Designing a nanobody against arsenate reductase

The target is arsenate reductase (glutaredoxin) from Poribacteria bacterium: MAKDWTLYHNPGCSKSRAAMAYLTDEGIDVDVVEYLDAPPTEGDIRNLLGKLGLAVRDIIRDGEDEYDEAGLGDETLSDGALIAAIVKQPILLQRPIIVRGDSAVIGRPTETIDDLR

The starting nanobody, numbered sequentially along its chain, is: DVQLVESGGGLVQAGGSLRVSCAASGRTFSIVAMGWFRQAPGKEREFVAAILSFNDRAYYADSVKGRFTISRDSAKNTVYLQMNSLKPEDTAVYYCAAGVSNKYNLLPTESFYAYWGQGTQVTVSS

All structures and binding effects described here are computed rather than measured.

1. What happens with N102Y, when the binder's N102, in CDR3, rests against target V105 and D115 and hydrogen-bonds to D115 through its backbone? The change is expected to hurt. The variant has no reliable placement on the target, so we can only suppose that the ring is too bulky for this spot. The starting design remains the parent sequence, on which the next round builds.

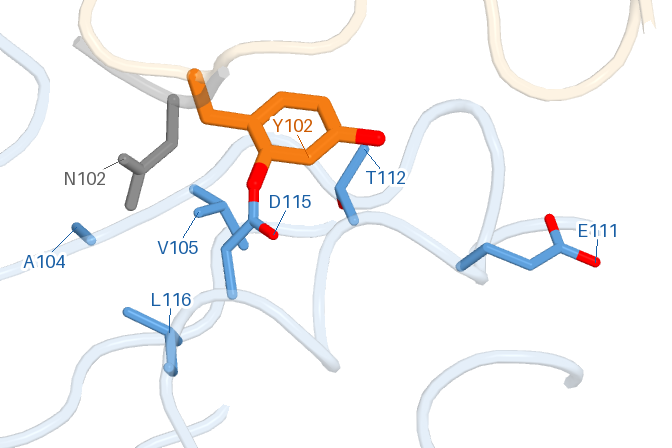
N102Y near target V105, T112 and D115, with the old side chain in gray, the new one in orange and target residues in blue. In every panel, a dashed line is a polar contact in that particular model; the text follows the consensus of the predictions, so the two can differ.

2. Binder N55, in CDR2, hydrogen-bonds to the backbone of target D58, while binder Y104, in CDR3, lies against target L54. How do N55I and Y104F fare together? The modelled interaction gets weaker, and neither is kept. The new contacts are uncertain. Each change removes a hydrogen-bonding group, so either could be responsible.

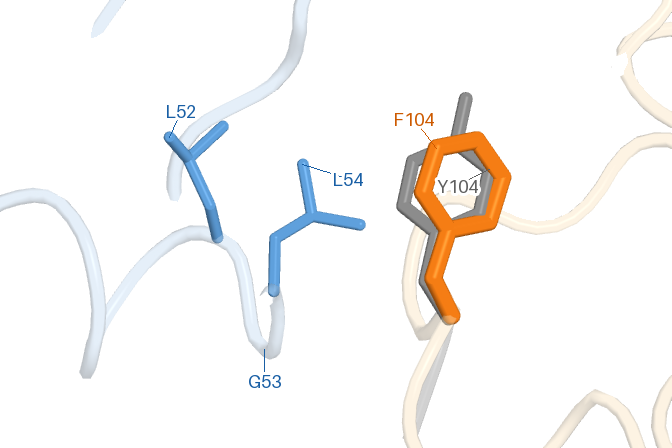
Y104F, laid onto the parent's pose, with target L52, G53 and L54.

3. What about L52I with N102S? Binder L52, in CDR2, only grazes target L54 and D58, and N102 meets target V105 and D115. This variant is predicted to bind much more tightly and becomes the parent sequence. I52 makes the same light contact as before. S102 keeps the V105 contact and the backbone bond, and adds a side-chain hydrogen bond to D115. A small hydroxyl side chain plausibly fits well beside that carboxylate, but this round cannot divide the credit between the changes.

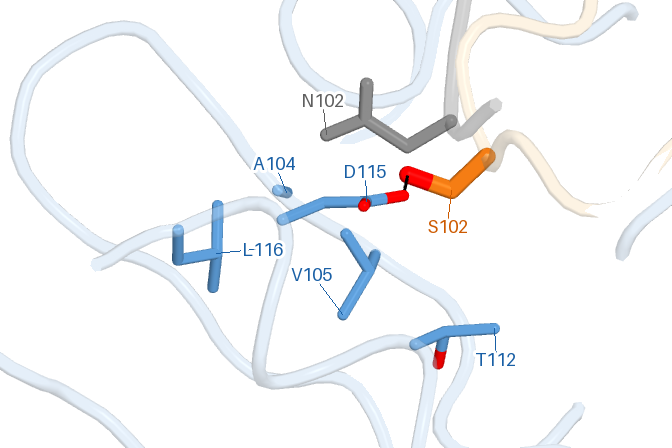
N102S beside target V105, T112 and D115.

4. Binder N55 bonds to the backbone of target D58, and binder R57, also in CDR2, lies against target R57 and D58, forming a salt bridge with the latter. What follows from N55E plus R57S? The pair is expected to hurt badly and is dropped. No dependable pose emerges, but the likely trouble is electrostatic: a positive partner for D58 disappears just as a negative charge arrives nearby.

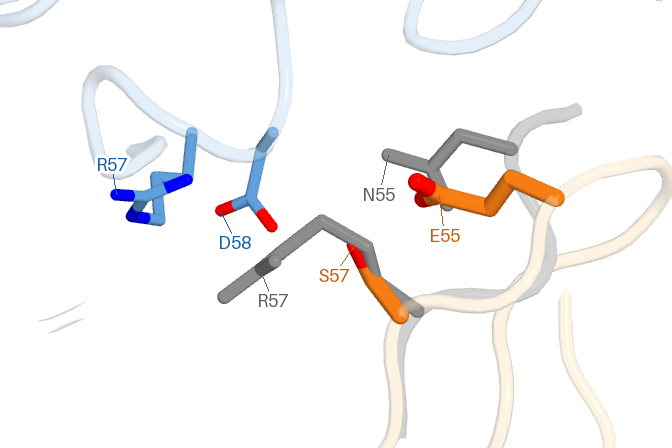
N55E and R57S, overlaid on the parent's pose, with target R57 and D58.

5. Does N105F make a difference, given that this CDR3 asparagine only brushes target G53 in the parent sequence? Predicted binding stays about the same, and N105 is retained. The phenylalanine also just brushes G53, which suggests that a larger hydrophobic group finds little to cover here.

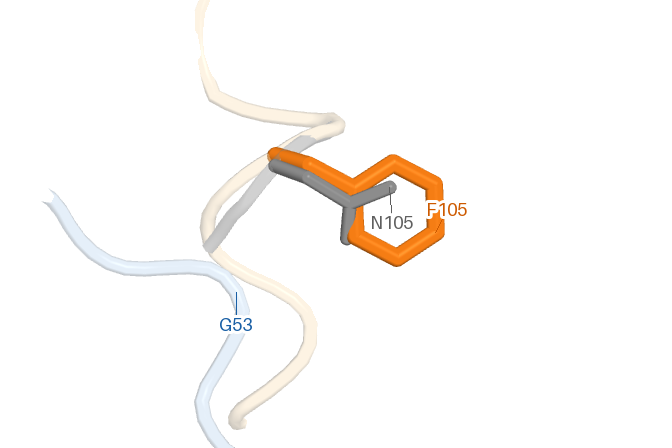
N105F next to target G53.

6. What does N55Y do on its own, replacing the amide that bonds to the backbone of target D58? The modelled interaction gets much weaker, so the parent sequence stands. The tyrosine's contacts cannot be assigned with confidence. It can donate a hydrogen bond, but its hydroxyl probably sits too far out to take over from the short asparagine.

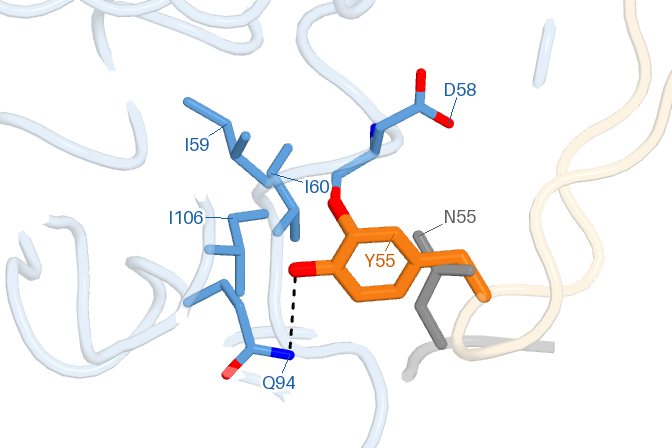
N55Y among target D58, Q94 and I106.

7. Binder Y59, in CDR2, hydrogen-bonds to target D58. How does Y59R compare? It is predicted to bind more tightly, and the change joins the parent sequence. R59 forms a salt bridge with D58, as binder R57 already does. The gain probably comes from offering the acidic side chain a charged partner in place of a neutral one.

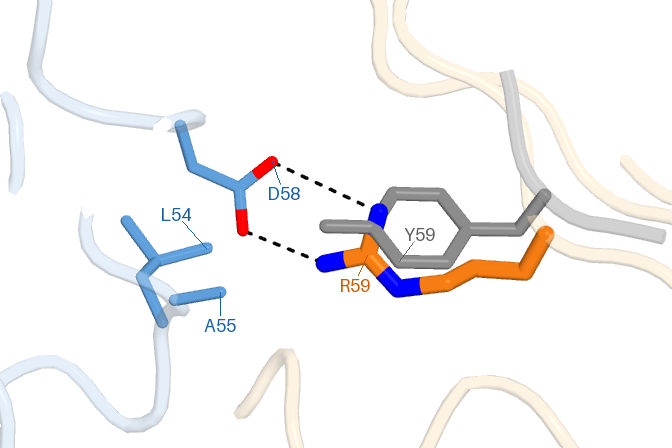
Y59R with target L54, A55 and D58.

8. The ring of binder F54, in CDR2, nestles among target L54, Q94, I106 and R108. What does adding a hydroxyl through F54Y do? It is expected to hurt, and F54 stays. The tyrosine still meets Q94, I106 and R108 and gains a hydrogen bond to the backbone of target D58, but loses target L54. Perhaps the new bond does not repay the altered packing and the cost of taking a hydroxyl out of water.

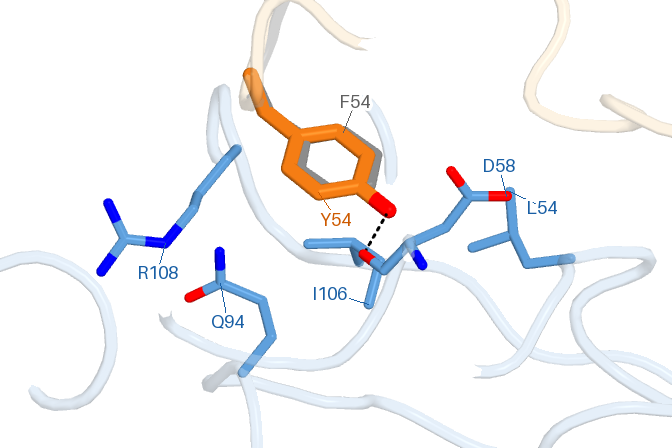
F54Y among target L54, D58, Q94, I106 and R108.

9. Where do Y104E and N105V lead, with binder Y104 resting on target L54 and N105 just reaching target G53? The variant is predicted to bind much more weakly and is set aside, its pose unresolved. Since position 105 tolerates phenylalanine, suspicion falls mainly on putting a charged glutamate beside a leucine, although valine may contribute.

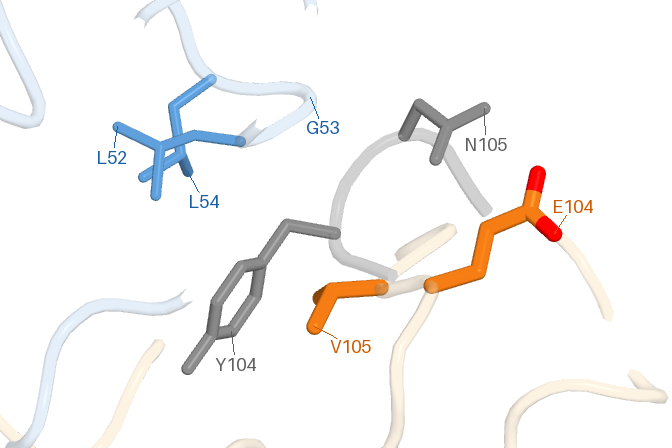
Y104E and N105V, laid onto the parent's pose, with target L52, G53 and L54.

10. Binder S102 touches target V105 and hydrogen-bonds to target D115 through both backbone and side chain. Does the extra methyl of S102T matter? The modelled interaction is essentially unchanged, so serine remains. Threonine preserves those contacts and also leans on target T112 and D115. There seems to be room for the methyl, though the added contact brings no clear gain.

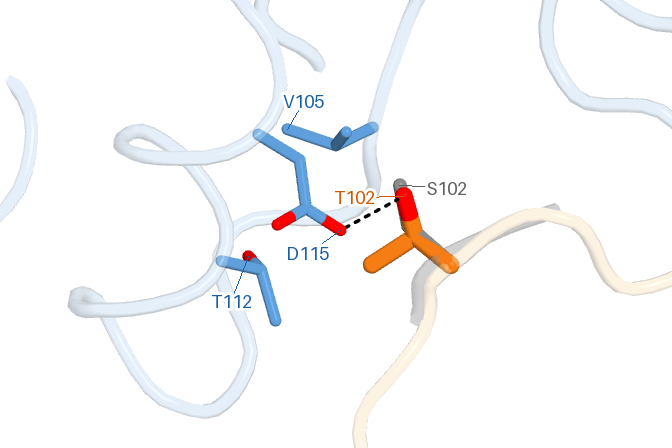
S102T beside target V105, T112 and D115.

11. And if S102N restores the original residue at that same contact with target V105 and D115? The modelled interaction gets weaker, and serine is kept. Here asparagine touches target V105 and T112 and bonds to D115 through backbone and side chain alike, so the contacts do not explain the loss. This comparison does isolate a preference for serine, perhaps because a shorter donor reaches D115 with better geometry.

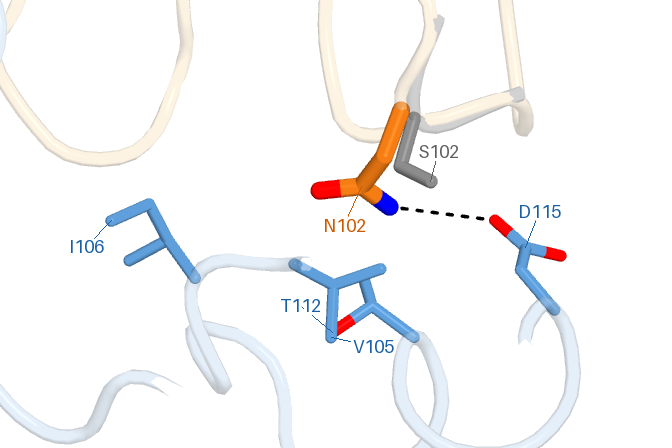
S102N with target V105, I106, T112 and D115.

12. What comes of combining N55Y, at the bond to the backbone of target D58, with Y104F, at the contact with target L54? Much weaker binding is predicted, and both are discarded. There is no trustworthy pose to inspect. N55Y alone carries a large penalty in round 6 and could account for this result, so we learn little about Y104F.

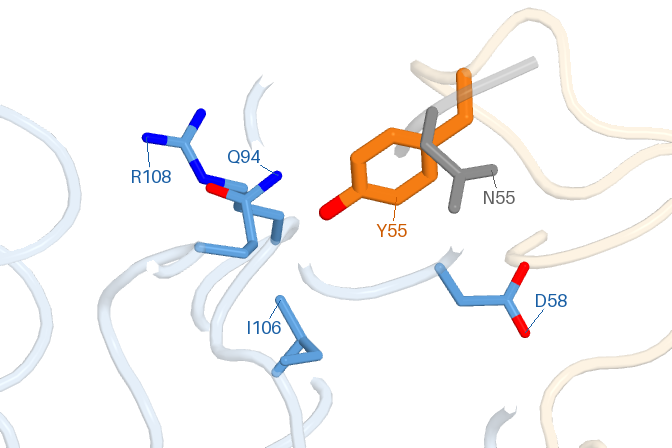
N55Y, overlaid on the parent's pose, with target D58, Q94, I106 and R108.

13. How does the binder respond when F54I puts a branched aliphatic group where the ring meets target L54, Q94, I106 and R108? The change is expected to hurt greatly and is not kept. Of those partners, I54 retains only I106. Elsewhere, binder N55 gains a hydrogen bond to target D58 and binder N105 settles against target G53, while binder R57 comes close to the like charge of target R57. Isoleucine probably cannot span the patch that the ring covers, letting the interface shift.

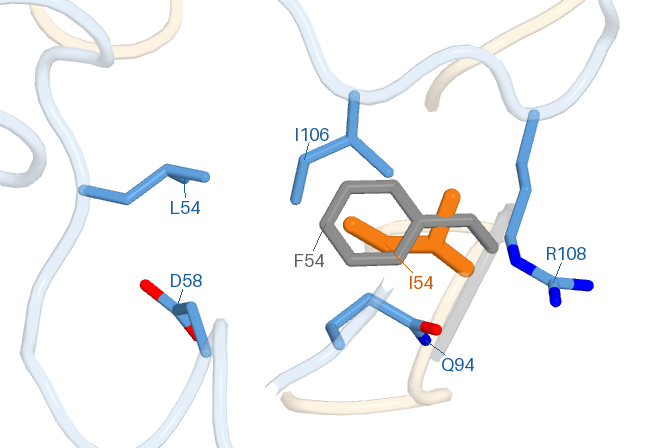
F54I among target L54, Q94, I106 and R108.

14. What if F54R places a long, charged side chain among the same target residues, L54, Q94, I106 and R108? The modelled interaction gets far weaker, leaving F54 in place. With no convincing bound arrangement, the reason is an inference: arginine gives up the aromatic packing and brings positive charge toward target R108.

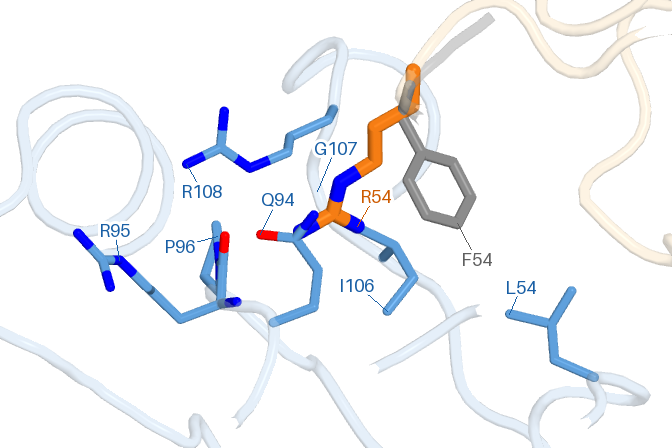
F54R, laid onto the parent's pose, with target L54, Q94, I106 and R108.

15. Binder S102 touches target V105 and bonds to target D115, while Y104 lies on target L54. What is the effect of S102V with Y104H? The variant is predicted to bind much more weakly and goes no further. Its contacts are uncertain. Valine resembles the tolerated threonine but lacks its hydroxyl, and histidine is smaller and more polar than tyrosine, so either change could be costly.

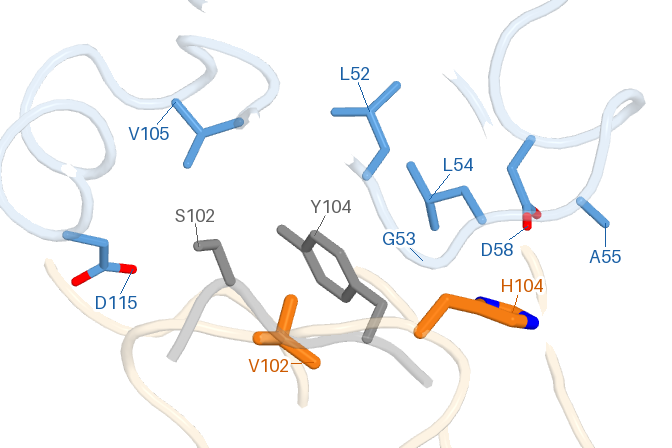
S102V and Y104H, overlaid on the parent's pose, with target L54, V105 and D115.

16. Binder L107, in CDR3, has no consistent contact with the target. What should we expect of L107I? The change is expected to help, and it enters the parent sequence. I107 makes no lasting contact either, but binder S102 now touches target T112, and Y104 reaches target L52 and hydrogen-bonds to the backbone of target I106. Meanwhile, binder F54 loses target L54, and binder R57 no longer presses against target D58, though their salt bridge survives. The benefit is probably indirect, with isoleucine adjusting how CDR3 sits.

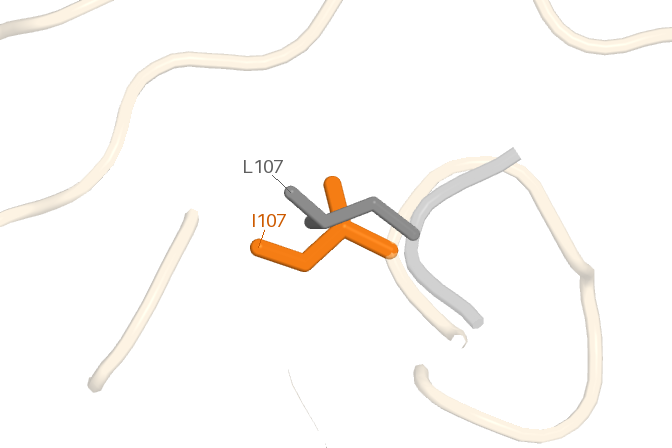
L107I, with no target residue near enough to be drawn.

17. Binder S30, in CDR1, skims target P109, and N55 bonds to the backbone of target D58. How do S30H and N55L turn out? The modelled interaction gets much weaker, and neither is adopted. H30 meets target E111, while L55 touches D58 without the hydrogen bond. Binder S53 gains a bond to the backbone of target R108, and S102 loses target T112. Binder F54 regains target L54 and trades its packing against target Q94 for a bond from its own backbone. Losing the N55 amide is a plausible cause, as every replacement tried there accompanies a predicted loss, but S30H may share the blame.

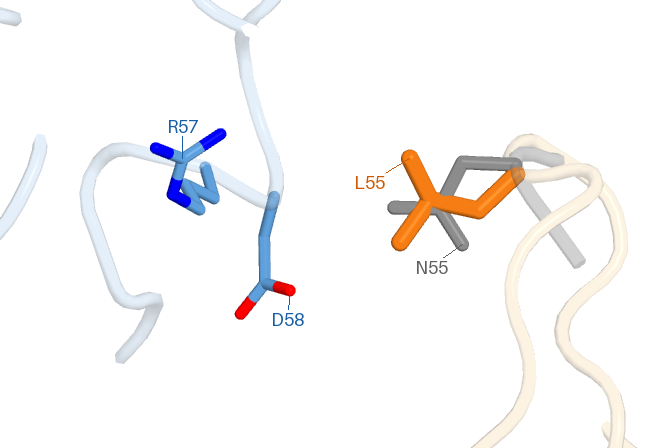
N55L beside target R57 and D58.

The best design overall comes from round 16. It carries L52I, Y59R, N102S and L107I, has a confidently modelled interface, and is predicted to bind much more tightly than the starting nanobody.

Its sequence is: DVQLVESGGGLVQAGGSLRVSCAASGRTFSIVAMGWFRQAPGKEREFVAAIISFNDRARYADSVKGRFTISRDSAKNTVYLQMNSLKPEDTAVYYCAAGVSSKYNLIPTESFYAYWGQGTQVTVSS

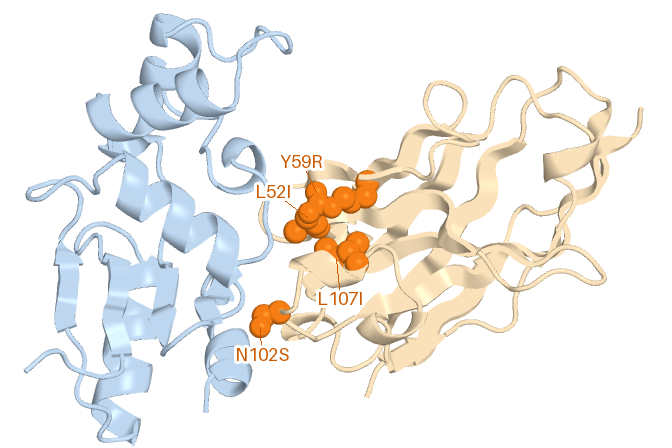
The whole final complex, with the target in pale blue, the binder in pale orange and the side chains that differ from the start as orange spheres.

So what does this target want from a binder? The predictions favor an interface carried by CDR2 and CDR3. Around target D58, they favor arginines at binder positions 57 and 59 for salt bridges, with the evidence isolated only for 59, and asparagine at 55 to bond to the backbone. At binder position 54 they favor phenylalanine against target Q94, I106 and R108, ahead of tyrosine and far ahead of isoleucine or arginine.

In CDR3, the predictions favor a small hydroxyl side chain at 102, serine or threonine, facing target D115. They also support keeping Y104, which covers target L52, L54 and I106 and bonds to the I106 backbone, although it is only ever changed alongside another residue. Isoleucine at 107 appears to help from outside the interface, position 105 accepts phenylalanine without gain, and the separate contribution of binder I52 is unknown. The changes to avoid, on these predictions, are replacing N55 or F54, placing a bulky ring at 102 and, more tentatively, bringing acidic side chains near target D58 or L54.